The target is the sensor of an ECF-type sigma factor from Lutibacter, possibly a single domain of it.

Target sequence: MKKMKKLLFLTYIILLTTNTSFSQQQNRQRIKALKTAYITEALNLSPNEAEKFWPIYNMYTTKIQALKMSLEGGLQHKVQLAGGIDYLSNKEAQKLIDDVILTEQQITDNKIKLVKELSKIISAVKIIRLKKAEKEFNRRILREFSRRKKLQRQ

Starting binder: DREERRRFLRELARAVYLIALRYEPDFTAEDQNLLDALQAFNQLPLDDLEDEDFAWAEDVLRGVFEAVRREAGEAAYRSMLEELRRLFR

Predicted starting complex, target first:
Amino acid sequence: MKKMKKLLFLTYIILLTTNTSFSQQQNRQRIKALKTAYITEALNLSPNEAEKFWPIYNMYTTKIQALKMSLEGGLQHKVQLAGGIDYLSNKEAQKLIDDVILTEQQITDNKIKLVKELSKIISAVKIIRLKKAEKEFNRRILREFSRRKKLQRQ
Amino acid sequence: DREERRRFLRELARAVYLIALRYEPDFTAEDQNLLDALQAFNQLPLDDLEDEDFAWAEDVLRGVFEAVRREAGEAAYRSMLEELRRLFR
């Protein structure tokens, strides 16, 4: 039937596009879940601590990451438009410097706020351990995905 | 010099991540793992990085270049190389 074949075609196309988006979304959710589990265990967070910790940690680290991306992306974009660093005018370079100063201040302020808010929830020892746990997680991700790619090459 | 090479690789990894992220919708899930690995490298403090970490990062960078060329096409690959050339000149 013509309607049946069209429905199967549309369903197939939806599945192909959905699978692509679902795969991308599933990978990012998987990485986030892995980090959550790793840090919760590494800090030995109690259920009560974890319930308070994760909303605060996620809010500040998301904001800090967005500020870092904006800083690096903005600099990279302006240098690209000029054709390279040596082609920036003094006016353009001064504007970049001003933006860097403001954004670095915002990053620092949010890092300080994060530590202050976490101090209300977990011990100072757990806050120190957090920095080590974040580093250990990132090194694990770097190694695992690098090794997995090599092993899967044909 | 070793320290100069390490700073260069870090700056390259940062620039490549930002550029390659524009092509992420074209990547396979496996190639997106390479972007996650590159981001993880960029999150590690430079002073805490070991030679092995840089060796892993070089492999990841190679994979990202290959992914852009394969999945986003030759024009996207050449555009990325030109952007990098301007950034590092």

All structures and outcomes here come from computer predictions of the interface, not from measurements.

## Round 1

What does E30W+R86E do to the starting binder?

Result: It is predicted to destabilize the complex greatly. W30 adds contacts with target Q25, R28 and F145, but E86 loses the arginine's contact with target G83. The salt bridge from binder E24 to target R28 also disappears, perhaps disturbed by the bulky tryptophan. The starting binder remains the working design.

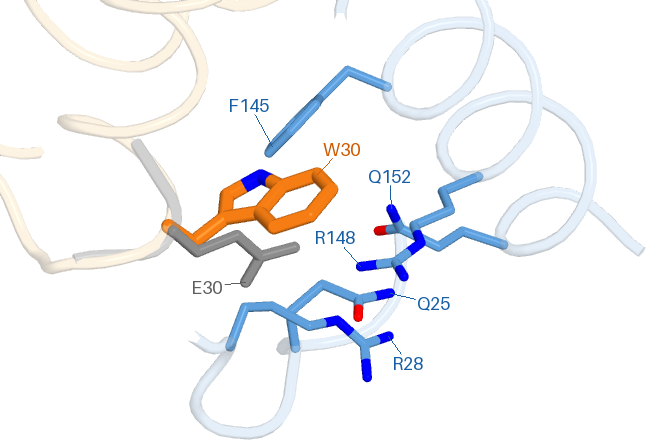
E30W near target Q25, R28 and F145, with the old side chain gray, the new one orange and target residues blue. The close-ups each come from a single predicted structure, whose polar contacts are dashed; the description keeps to bonds found in a majority of the models.

## Round 2

How does F27G+V60A fare?

Result: The calculation strongly disfavors it and finds no reliable binding arrangement. Alanine shortens a helix 3 side chain that rests against target S146. Binder F27 has no lasting target contact, so glycine there may instead loosen its loop. Neither mutation is kept.

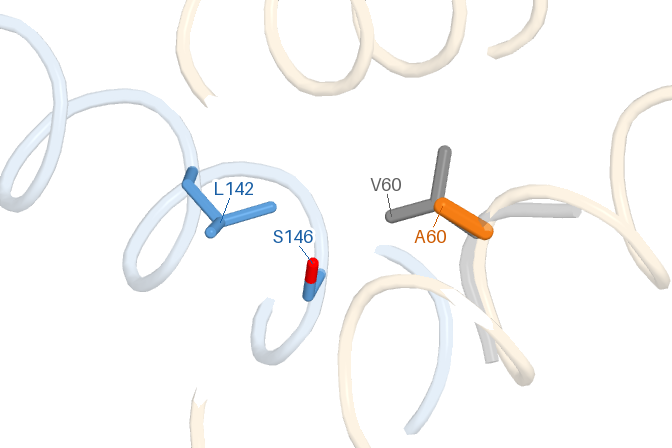
V60A overlaid on the earlier pose, beside target L142 and S146.

## Round 3

What follows from L21D+E24L in helix 1?

Result: The variant is predicted to bind much worse, and its placement is uncertain. Aspartate puts a charge where leucine grazes the nonpolar target M69, while L24 cannot form the glutamate's salt bridge with target R28. Both are set aside.

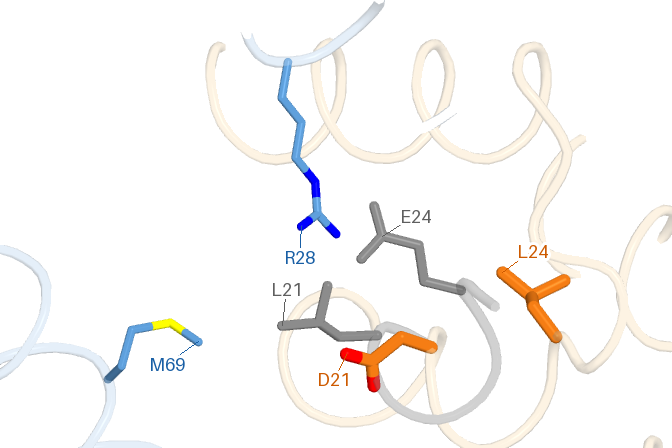
L21D+E24L overlaid on the earlier pose, near target M69 and R28.

## Round 4

What about E30L+Q39R in helix 2?

Result: This pair is strongly disfavored and dropped, with no dependable pose. Binder E30 has no stable partner and Q39 only brushes target Q65, so the contacts explain little. Making the binder more positive may suit this basic target poorly.

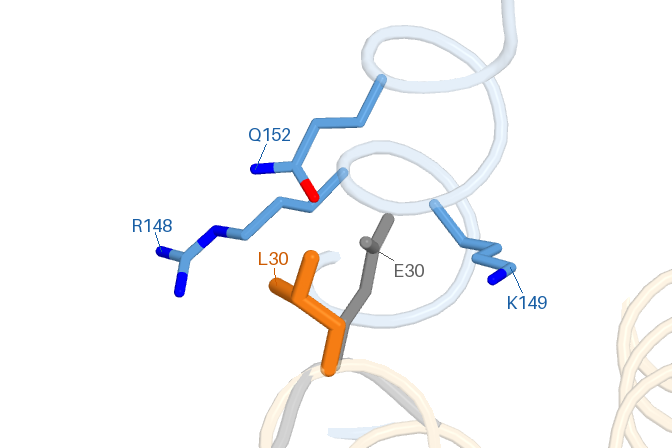
E30L overlaid on the earlier pose, near target R148, K149 and Q152.

## Round 5

How does helix 3 respond to W56N+D59N?

Result: The mutations are predicted to stabilize the complex, and both enter the working design. N56 gives up the tryptophan's packing against target R143, but still meets L142 and S146 and adds a hydrogen bond to S146. N59 skims S146, whereas the aspartate skimmed target R153. Binder E52 gains a salt bridge with R143, possibly using the space the ring leaves.

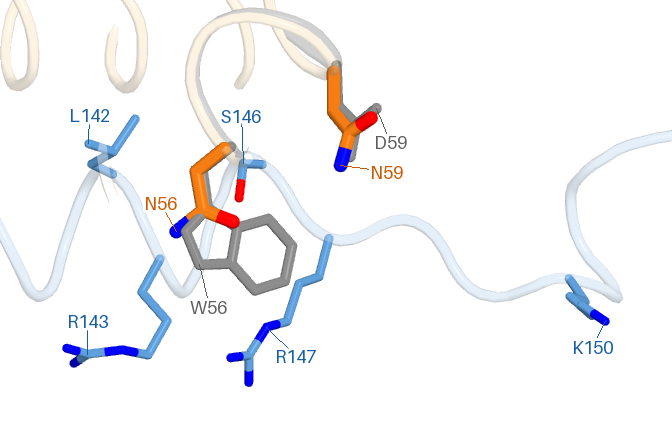
W56N+D59N with target L142, R143 and S146.

## Round 6

Does P25Q+L44H change the fit?

Result: Predicted binding is far worse, with no trustworthy pose, and the pair is discarded. L44, in a binder loop, nestles against target K135, N138 and R139, whose carbon chains may suit leucine better than a polar ring. Binder P25 hardly meets target Q24, though proline may shape the end of helix 1.

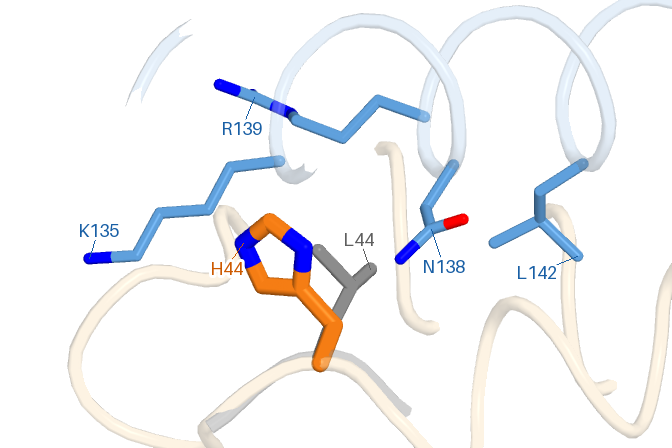
L44H beside target K135, N138 and R139.

## Round 7

What is the effect of R14K+D36A?

Result: The calculation favors it, and both mutations are carried forward. In helix 1, K14 preserves the salt bridge to target E72 and also packs against that residue. In helix 2, A36 loses touch with target I31 but stays against F145. Removing a charge from this nonpolar patch plausibly helps, although neither mutation is tested alone.

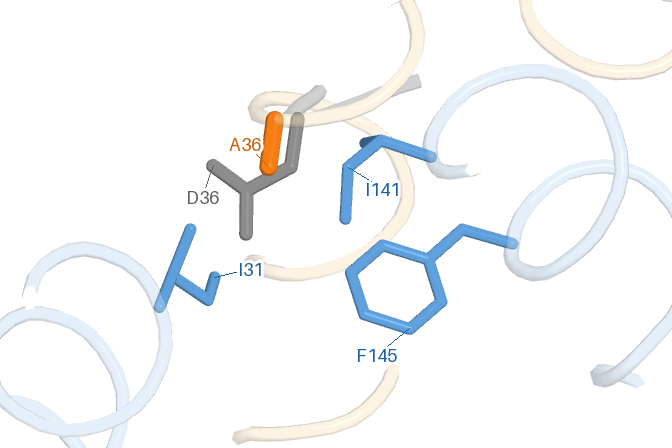
D36A facing target I31, I141 and F145.

## Round 8

How does L34K+R89K compare?

Result: Predicted binding is essentially unchanged, and the working design stands. Like the leucine, K34 only grazes target F145, now also skimming R147 and R148. At the binder's tail, K89 trades a hydrogen bond to the backbone of target G83 for light contact with G83 and Y87. Both positions appear peripheral.

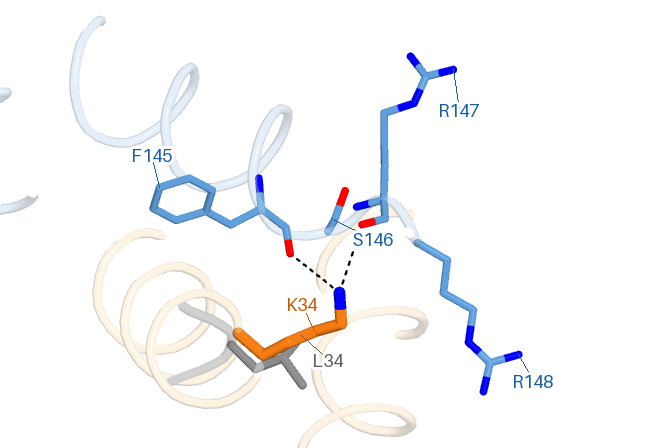
L34K near target F145, R147 and R148.

## Round 9

What happens with E30W+L49F?

Result: A large destabilization of the complex is predicted, so neither is retained. W30 merely brushes target F145 and R147, in place of the glutamate's faint contact with K149. F49 presses against target R139 more than the loop leucine does. However, binder D48 loses its backbone hydrogen bond to R139, and E52 its salt bridge to target R143. The added bulk may disturb these polar pairings.

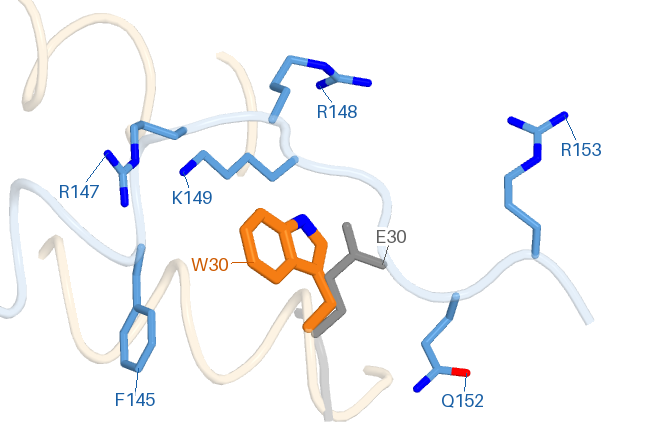
E30W near target F145, R147 and K149.

## Round 10

Where does E24K+A37E lead?

Result: The variant is predicted to bind far worse and is dropped, with its position unresolved. K24 offers target R28 a like charge in place of a salt bridge. E37 brings a larger, charged group to where alanine sits against the nonpolar target L142 and F145. Either could be responsible.

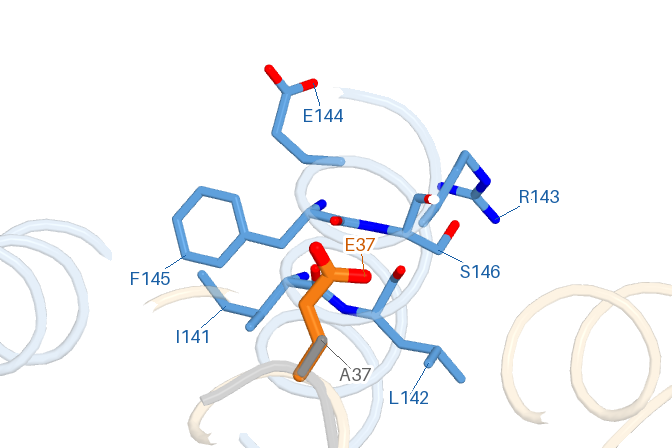
A37E overlaid on the earlier pose, by target L142 and F145.

## Round 11

What comes of T28E+A37P?

Result: The calculation disfavors it heavily, and the working design stays. Neither residue at binder loop position 28 holds a target contact. P37 keeps target F145 but loses L142, the binder shifts, and its N33 and A36 come away from F145. Proline lacks the backbone NH that a helix needs, so it may distort helix 2.

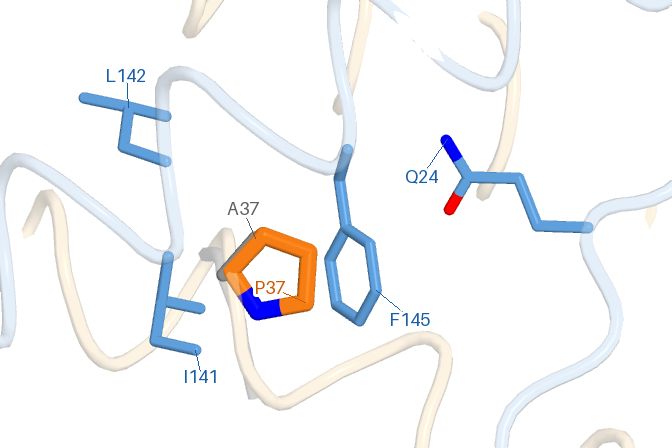
A37P, with the old binder overlaid on the new pose, near target L142 and F145.

## Round 12

What does L18F+R62E bring?

Result: The variant is predicted to bind better and becomes the working design. In helix 1, F18 keeps the leucine's contacts with target M69, E72 and Q76 and reaches G73, whose lack of a side chain may leave room for the ring. In helix 3, E62 forms salt bridges with target K149 and R153, where arginine had no stable partner. Binder A15 and I19 engage target Q76, and E30 hydrogen-bonds to target Q152, although K14 and A36 lose their contacts. Either mutation may contribute.

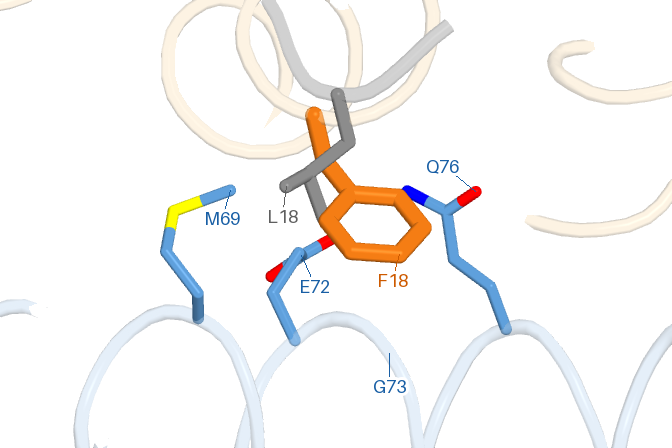
L18F among target M69, E72, G73 and Q76.

## Round 13

How does helix 1 take I19V+E24N?

Result: The complex is predicted to be much less stable, so the pair is left out. The shorter V19 scarcely reaches target Q76, and neutral N24 loses the salt bridge to target R28. Binder Y17 and F18 also slip off target M69 and G73, respectively. K14 regains its salt bridge to target E72, apparently without compensating.

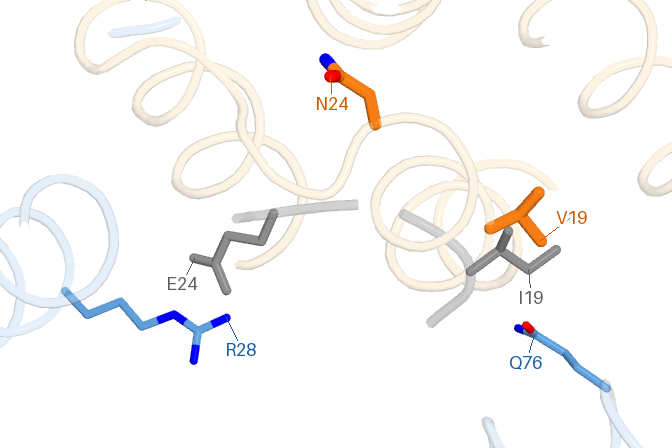
I19V+E24N near target Q76 and R28.

## Round 14

What changes with A37L+E62K?

Result: It is strongly disfavored and not adopted. L37 adds target I31 and I141 to the alanine's contacts, but the binder shifts and its F18 leaves target E72 and Q76. K62 abandons the salt bridges to target K149 and R153 and lies against target L15 and L16. Crowding at position 37, charge repulsion at 62, or both could drive the move.

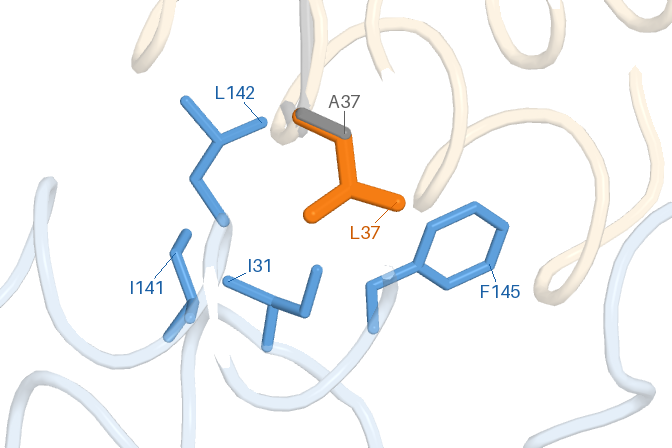
A37L, with the old binder overlaid on the new pose, among target I31, I141, L142 and F145.

## Round 15

How does E24L+A29M turn out?

Result: It is predicted to bind worse, and the working design is unchanged. L24 forfeits the salt bridge to target R28. In helix 2, alanine packs against target N27 and hydrogen-bonds to it through the backbone, whereas M29 only grazes target R30. Binder N33 loses its hydrogen bond to N27 too, suggesting that methionine fits poorly here.

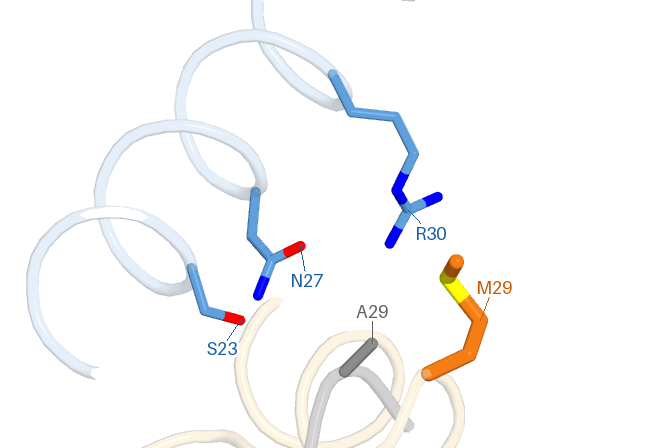
A29M near target S23, N27 and R30.

## Round 16

What does A40K+E52Q do?

Result: The calculation strongly disfavors it, leaving the pose in doubt, and neither mutation is kept. Lysine puts a long, charged chain where helix 2's alanine tucks against target N138 and I141. Glutamine removes the charge that pairs binder position 52 with target R143.

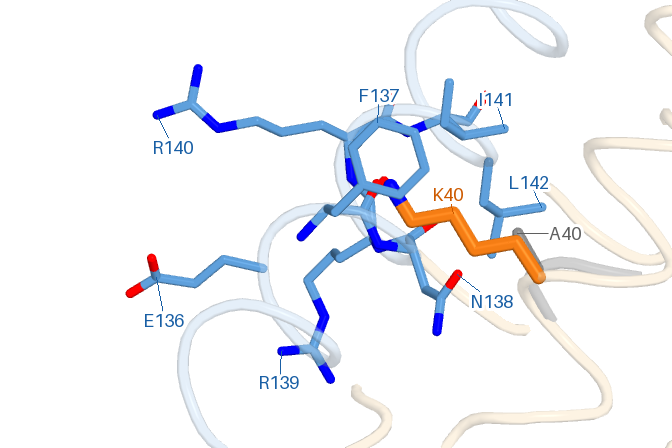
A40K overlaid on the earlier pose, by target N138 and I141.

## What this target wants

The best design comes from round 12 and carries R14K+L18F+D36A+W56N+D59N+R62E. It is predicted to bind far better than the starting binder, with a confidently modelled interface.

Final binder: DREERRRFLRELAKAVYFIALRYEPDFTAEDQNLLAALQAFNQLPLDDLEDEDFANAENVLEGVFEAVRREAGEAAYRSMLEELRRLFR

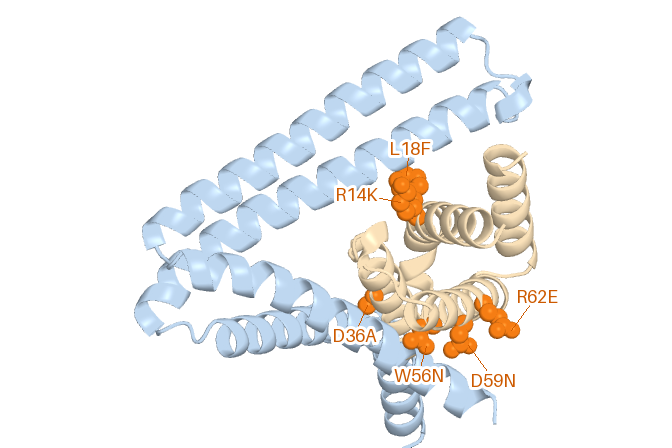
The final complex, with the target pale blue, the binder pale orange and side chains that differ from the start as orange spheres.

Because mutations come in pairs, single-position preferences are inferences. The predictions favor acidic binder residues facing the target's basic ones: E24 with R28, D48 with K135, E52 with R143, D53 with R139, and E62 with K149 and R153. Every variant replacing E24 or E30 fares worse.

They also favor nonpolar side chains sized to their sites. Small binder A37 and A40 lie against the target stretch from N138 to F145, with F41 on L142 and L44 beside K135 and R139. Aromatic binder F18 covers target M69 and G73, while I19 and L87 meet Q76. Around target S146, the preferred arrangement has hydrogen-bonding binder N56 and N59 alongside V60.

The calculations argue against bulk, charge or proline at binder position 37, lysine at 40, and losing the negative charges that face the target's arginines and lysines.